Client: The target is the CheW protein from Sphingomonas.

Target sequence: MEALHLIVGIAGQRVALAARHVESVVEIDSVTPVPLVVPHIAGLAALRSRVLTIVDTLAALDLGRMDLDDVMQAVIVTIDGHLYGLLVEEVEDVISLADAPSPVCAVLEPGWSRVASGMVEIDGDALLLIDPAALVAGPGAMAA

Starting minibinder sequence: PRRYPFGALPGMSIPDLQALVRRTERDLAEVERAGNDERRRRKLKVFLKAAKMLLRQKQEAAQ

The two are predicted to dock like this:
């Protein structure tokens, strides 16, 4: 079966996430800060009876910090049994792709290079395929 | 708040997907009428597209 990919906006770029990793997409209206966490973890949010660890995707790419004052969208993923909300600027589309992703051939900034697991082509445009686990891990959590 | 579970779609039956499509269409119509939540409108359009794609694939396989 062709694999679905979610197309989202992160740091001003359209990127792809394999939908098999995505539990859901939710709106987050508040994030509770956690003291002494690594910079790319924005804090915690409640989703019904569950707690999400919220990832500031701009900070995860070492490209700054997102403005958390407005209602935000988060892509929910499970990494090693834990729920994370990856903050996205916009959920744009879903597509079905038959072919495996191609290798990254472009020179990328270090943050993007760390998280990109491939490239996919959509309507003649090449988009980065992003590894959610790499976003969650952040830019060298032990060194940062 | 109503969930739009991308991860559950592949395992849903045809009747359950049909019901989900109809419910999502109603939710989208309400958001479009209100006209004040572009992020939610876009999310619902994307989810509806995904649900319809999988429904079509399952219907063709069941033919």
């Amino acid at each position: 079966m062709e694999a679905l990919h979610l197309i989202v906006g992160i740091a001003g770029q359209r990127v792809a996430l394999a939908a098999r990793h995505v539990e859901s997409v939710v709106e987050i209206d508040s994030v509770t800060p956690v003291p002494l966490v690594v910079p790319h973890i924005a804090g915690l949010a409640a989703l019904r009876s569950r707690v999400l660890t919220i990832v500031d995707t701009l900070a995860a790419l070492d490209l700054g910090r997102m403005d958390l004052d407005d209602v935000m969208q988060a892509v929910i993923v499970t990494i090693d049994g834990h729920l994370y909300g990856l903050l996205v600027e916009e959920v744009e589309d879903v597509i079905s792709l038959a072919d495996a992703p191609s290798p990254v051939c472009a020179v990328l900034e270090p943050g993007w290079s760390r998280v990109a697991s491939g490239m996919v082509e959509i309507d003649g445009d090449a988009l980065l395929l992003i590894d959610p686990a790499a976003l969650v891990a952040g830019p060298g959590a032990m060194a940062a | 708040p109503r969930r739009y579970p991308f991860g559950a779609l592949p395992g849903m039956s045809i009747p359950d997907l049909q019901a989900l499509v109809r419910r999502t269409e109603r939710d989208l119509a309400e958001v479009e009428r209100a006209g004040n939540d572009e992020r939610r409108r876009r999310k619902l359009k994307v989810f509806l597209k995904a649900a319809k794609m999988l429904l079509r694939q399952k219907q063709e396989a069941a033919q």

Consultant: Every structure here, and every gain, loss or tie, is a computational estimate rather than a measurement.

Client: In the first round, with the swaps G7A and K43Q, does the binder become less sticky toward the target?

Consultant: No, it is predicted to be about equally sticky. In helix 1, A7 keeps a backbone hydrogen bond to target V22 but loses the one to E23. In helix 3, Q43 still rests on target V25 and trades a salt bridge with E27 for a hydrogen bond to Q73. The start remains the parent sequence, the best so far, on which the next swaps are made.

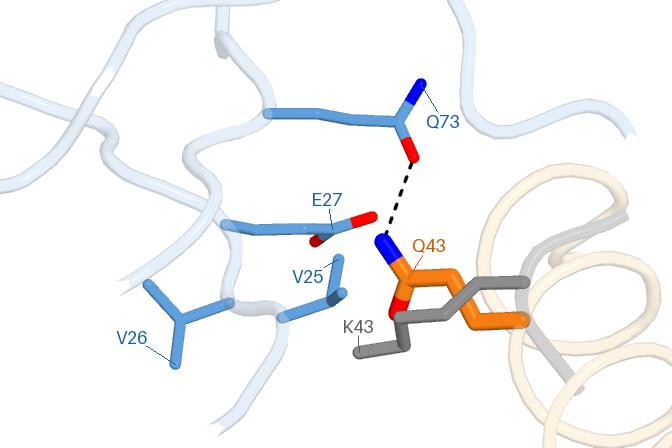
K43Q beside target V25, V26, E27 and Q73, with the old side chain gray, the new one orange and target residues blue. In every panel, a dashed line is a polar contact in that particular model; the description keeps to bonds found in a majority of the models.

Client: Does binding get worse or better with V46R?

Consultant: Far worse, the predictions say. Binder V46, in helix 3, nestles against V91, D93 and V94 on a target strand. The variant has no reliable placement, but a long, charged arginine probably cannot fit where the compact valine sits.

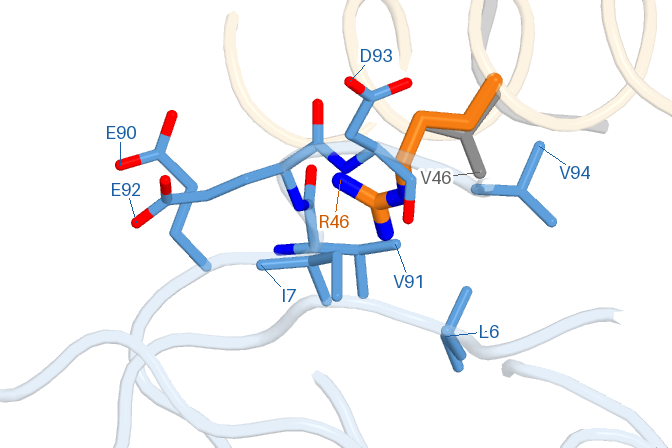
V46R laid onto the parent's pose, among target L6, I7 and E90 through V94.

Client: What is your verdict on R2Q with K49M: a help, a hindrance, or neither?

Consultant: A predicted hindrance. Binder R2, in strand 1, only grazes target R48. K49, in helix 3, forms a salt bridge with target D93, lies against V94 and hydrogen-bonds to its backbone. Methionine can make neither polar link, a plausible cause, but the swaps come together and the new pose is uncertain.

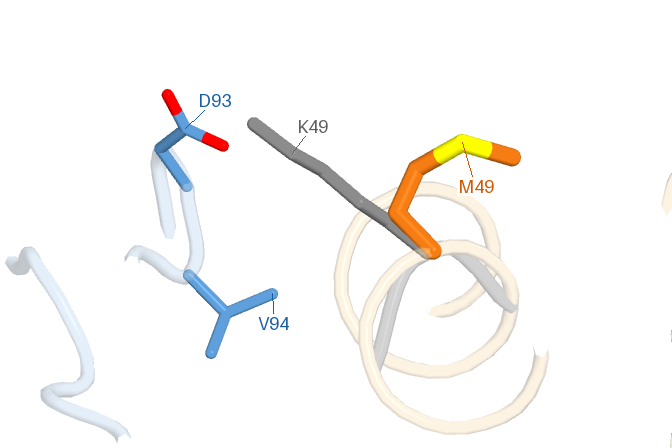
K49M laid onto the parent's pose, beside target D93 and V94.

Client: With Y4R and R39N, does the binder become less sticky?

Consultant: Yes, far less sticky in the model. Y4, in strand 1, brushes target S24 and V25, while R39, in helix 3, leans on target Q73 and hydrogen-bonds to the V71 backbone. Asparagine may be too short for that reach, and R4 adds charge to an already positive strand. No dependable structure emerges, and neither swap can be singled out.

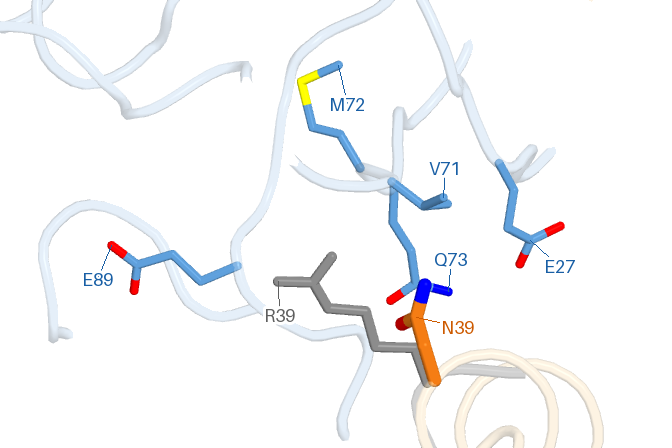
R39N laid onto the parent's pose, near target E27, V71, M72, Q73 and E89.

Client: Is binding worse or better with K49E?

Consultant: Far worse, by prediction. The lysine that pairs with target D93 becomes a negative residue like D93 itself. Repulsion is a reasonable inference, though the variant's contacts are unresolved. Both variants that remove this positive charge fall behind.

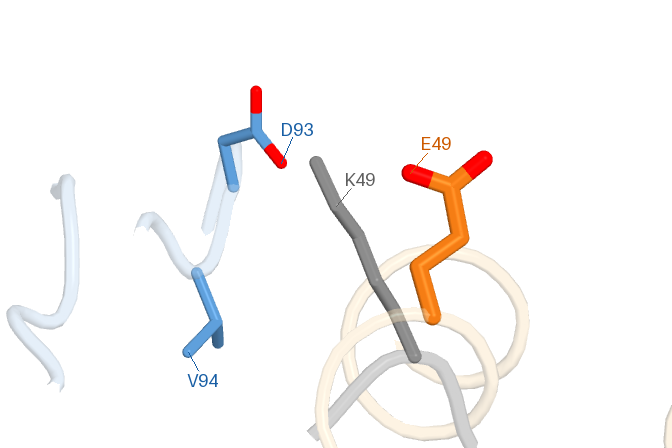
K49E beside target D93 and V94.

Client: Would you call Q57V a help, a hindrance, or neither?

Consultant: A large hindrance, as computed. Binder Q57, late in helix 3, rests against target M1. Valine is shorter and less comfortable in a helix, but the variant cannot be placed with confidence, and that one contact hardly explains so large a drop.

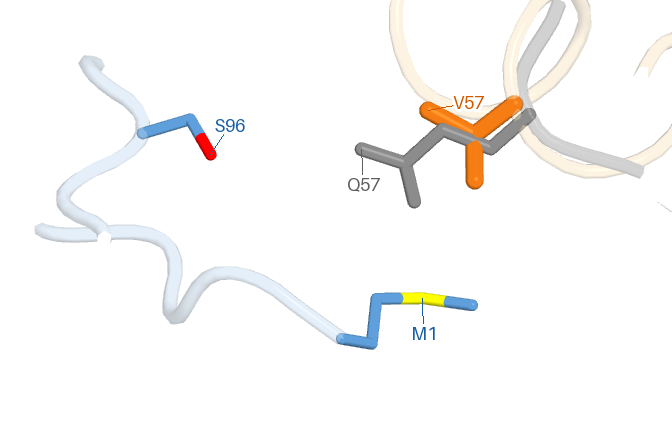
Q57V laid onto the parent's pose, near target M1 and S96.

Client: Does R39V make the binder less sticky?

Consultant: Yes, it is expected to be less sticky. V39 still touches target Q73, but its side chain cannot hydrogen-bond to the V71 backbone. Binder K43 also slips off target V25. This suggests that arginine's long reach and polar tip both serve a purpose.

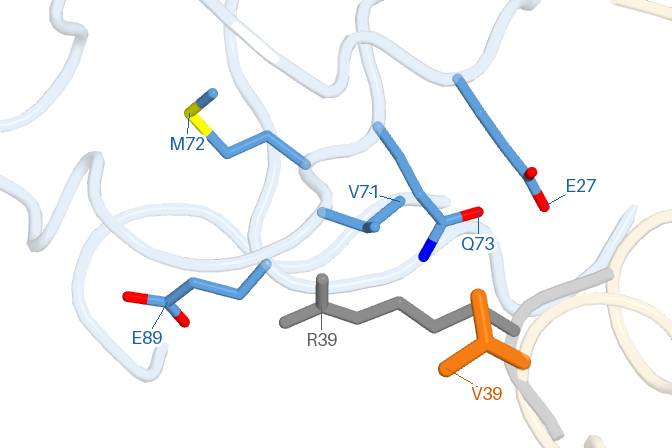
R39V near target E27, V71, M72, Q73 and E89.

Client: Does binding get worse or better with R3I and F6Y?

Consultant: Far better, the predictions say, and this becomes the parent sequence. In strand 1, R3 holds a positive charge near target R48 and R50, whereas I3 fits against target V26, L47 and R48. In helix 1, Y6 keeps phenylalanine's contacts with target L6, V22 and V25 and its backbone bond to E23, and adds S24.

Binder R2 and Y4 also gain backbone hydrogen bonds to target E27 and V25 respectively, as when two strands pair. Binder R42 loses its salt bridge to target E90, and binder K43 its contact with target V25. Replacing repulsion with nonpolar packing plausibly lets the strand settle, but neither swap is tested alone.

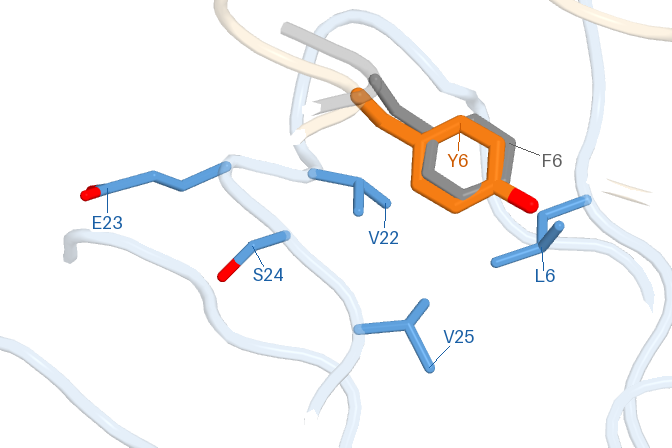
F6Y beside target L6 and V22 through V25.

Client: Your verdict on A50K: help, hindrance, or neither?

Consultant: A large predicted hindrance. Binder A50, in helix 3, sets its small methyl group against target V94. The lysine variant has no trustworthy pose; presumably this nonpolar spot accepts bulk and charge poorly.

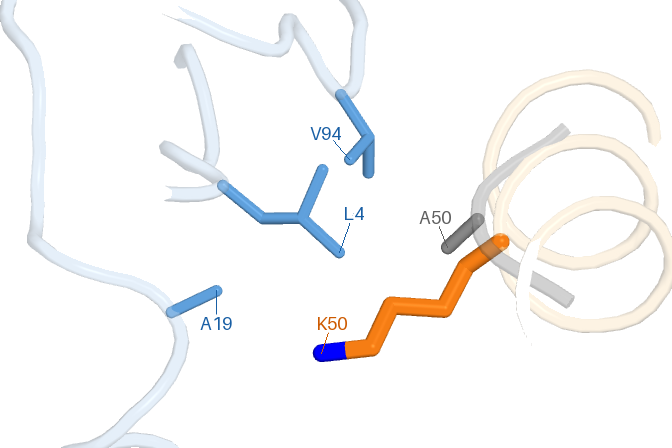
A50K near target L4, A19 and V94.

Client: With K43F, is the binder less sticky?

Consultant: Yes, far less, as modelled. In the current parent sequence, K43 touches target E27, Q73 and V91, with a salt bridge to E27 and a hydrogen bond to Q73. F43 adds contact with target V25 and V26 but forms neither polar link. Binder R2 loses its hold on target E27, and binder M53 leaves target I95, although binder R40 and R42 gain contacts. The ring may crowd a polar spot and disturb the strand pairing.

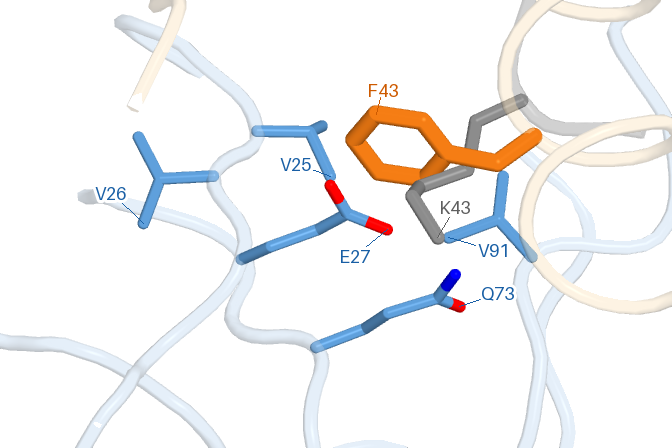
K43F among target V25, V26, E27, Q73 and V91.

Client: Is binding worse or better with Y4T and V46Y?

Consultant: Far worse, by computation, with no clear bound arrangement. Threonine offers less surface where binder Y4 lies on target V25, and tyrosine may be too big for V46's place against target V91, D93 and V94. Crowding would also fit V46R, but either swap could be responsible.

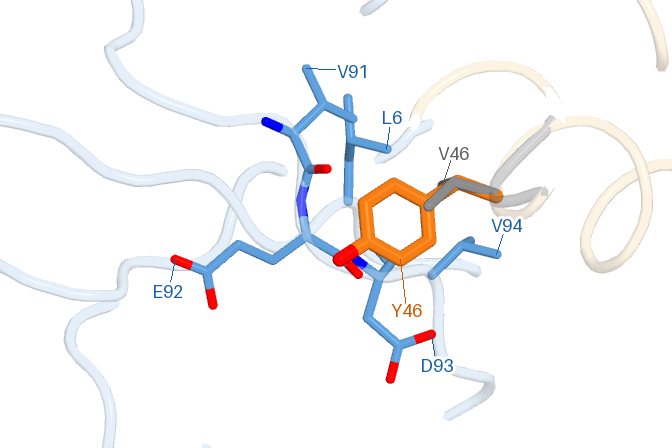
V46Y laid onto the parent's pose, near target L6 and V91 through V94.

Client: Is K43N a help, a hindrance, or neither?

Consultant: A predicted help, and it joins the parent sequence. N43 gives up lysine's salt bridge and packing but hydrogen-bonds to both target E27 and Q73. Binder Y4 now touches and hydrogen-bonds to E27 too, while binder R39 loses a bond to the target's E89 backbone. A short amide seems to suit this spot. The longer glutamine only ties, though alongside G7A and in an earlier parent sequence.

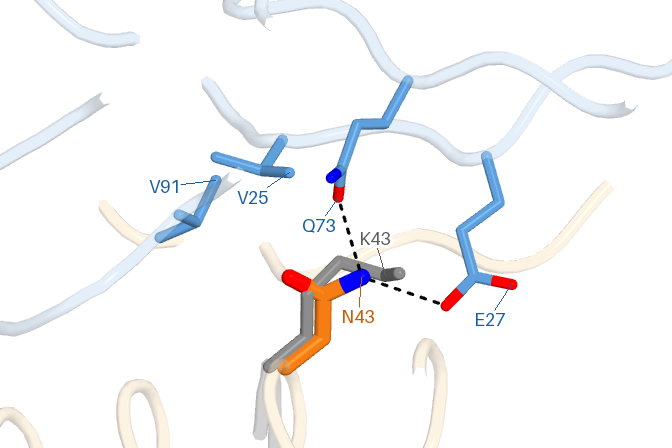
K43N among target V25, E27, Q73 and V91.

Client: Do P5K and L54I make the binder less sticky?

Consultant: No, about equally sticky in the model, so neither is kept. Loop position 5 only skims target E23 and S24 with either residue. In helix 3, isoleucine meets target L4 as leucine does, preserving a nonpolar contact.

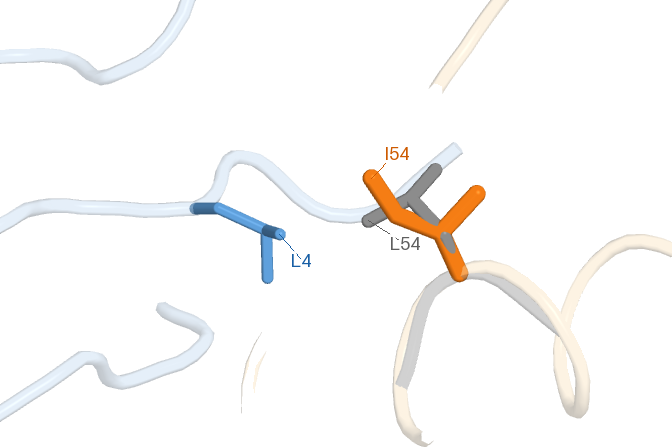
L54I beside target L4.

Client: Does binding get worse or better with M53V and L54M?

Consultant: Neither, by prediction, and the parent sequence stands. In helix 3, M53 spans target L4, I95 and S96, while V53 reaches only L4. M54 keeps just a light touch where leucine rests on L4. This patch apparently tolerates some lost packing.

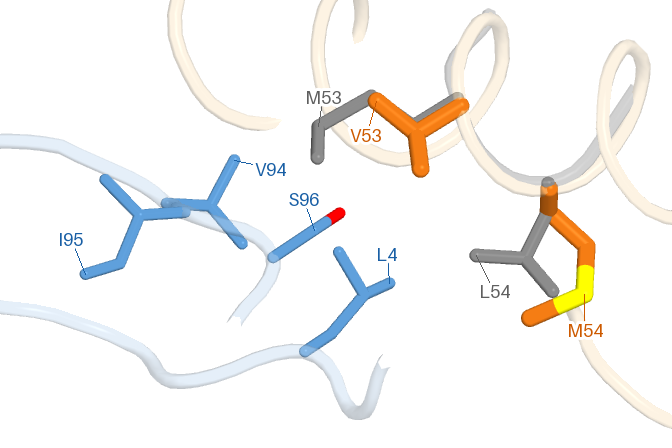
M53V and L54M near target L4, V94, I95 and S96.

Client: What about R2N: help, hindrance, or neither?

Consultant: Neither, really, as computed, so R2 stays. N2 keeps the packing and backbone hydrogen bond with target E27, and replaces the salt bridge with another hydrogen bond. Backbone pairing may matter more here than charge.

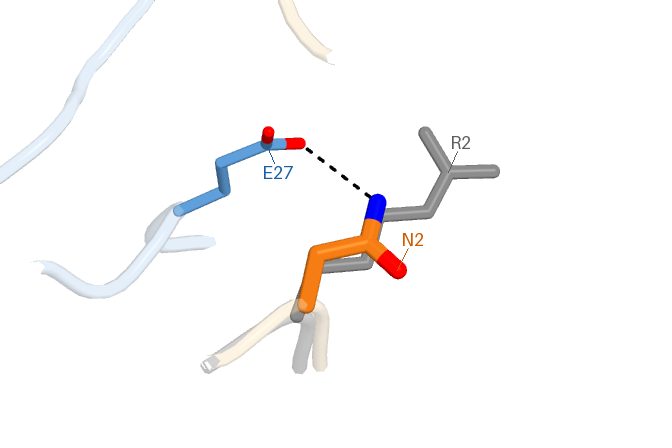
R2N beside target E27.

Client: With R40Y and R42M, does the binder become less sticky?

Consultant: No, it is predicted to be about as sticky, and the parent sequence is unchanged. Both helix 3 positions are peripheral, which probably explains the tie. Position 40 grazes target E27 either way, and position 42 shifts its faint contact from target E90 to V91 and E92.

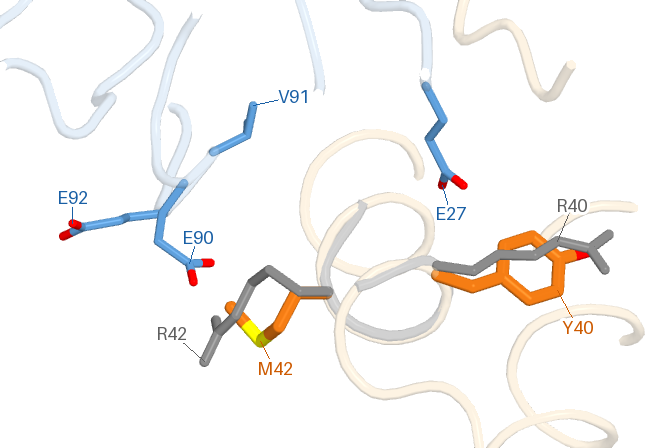
R40Y and R42M near target E27, E90, V91 and E92.

Client: Which design ranks best overall?

Consultant: The one carrying R3I, F6Y and K43N. It is predicted to bind far better than the start, with a confidently modelled interface.

Its sequence: PRIYPYGALPGMSIPDLQALVRRTERDLAEVERAGNDERRRRNLKVFLKAAKMLLRQKQEAAQ

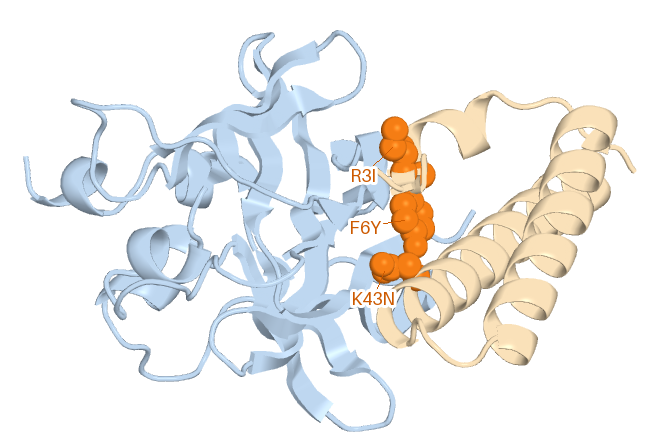
The whole final complex, with the target pale blue, the binder pale orange and side chains that differ from the start as orange spheres.

Client: So what does this target want from a binder?

Consultant: The predictions favor backbone pairing along target V22 to E27, through binder positions 2, 4, 6 and 7. The best design has nonpolar I3 against target V26, L47 and R48, and aromatic Y4 and Y6 against V25, although the benefit of I3 and Y6 is seen only as a pair.

On helix 3, they favor small nonpolar V46 and A50 against target V94, positive K49 by target D93, long R39 reaching the target's V71 backbone, and short, polar N43 bridging target E27 and Q73. Q57 is best retained, for unclear reasons. Binder positions 2, 5, 40, 42, 53 and 54 tolerate the swaps tried.

They disfavor large side chains at 46 or 50, phenylalanine at 43, negative charge at 49, valine at 39 or 57 and, probably, positive charge facing target R48 and R50.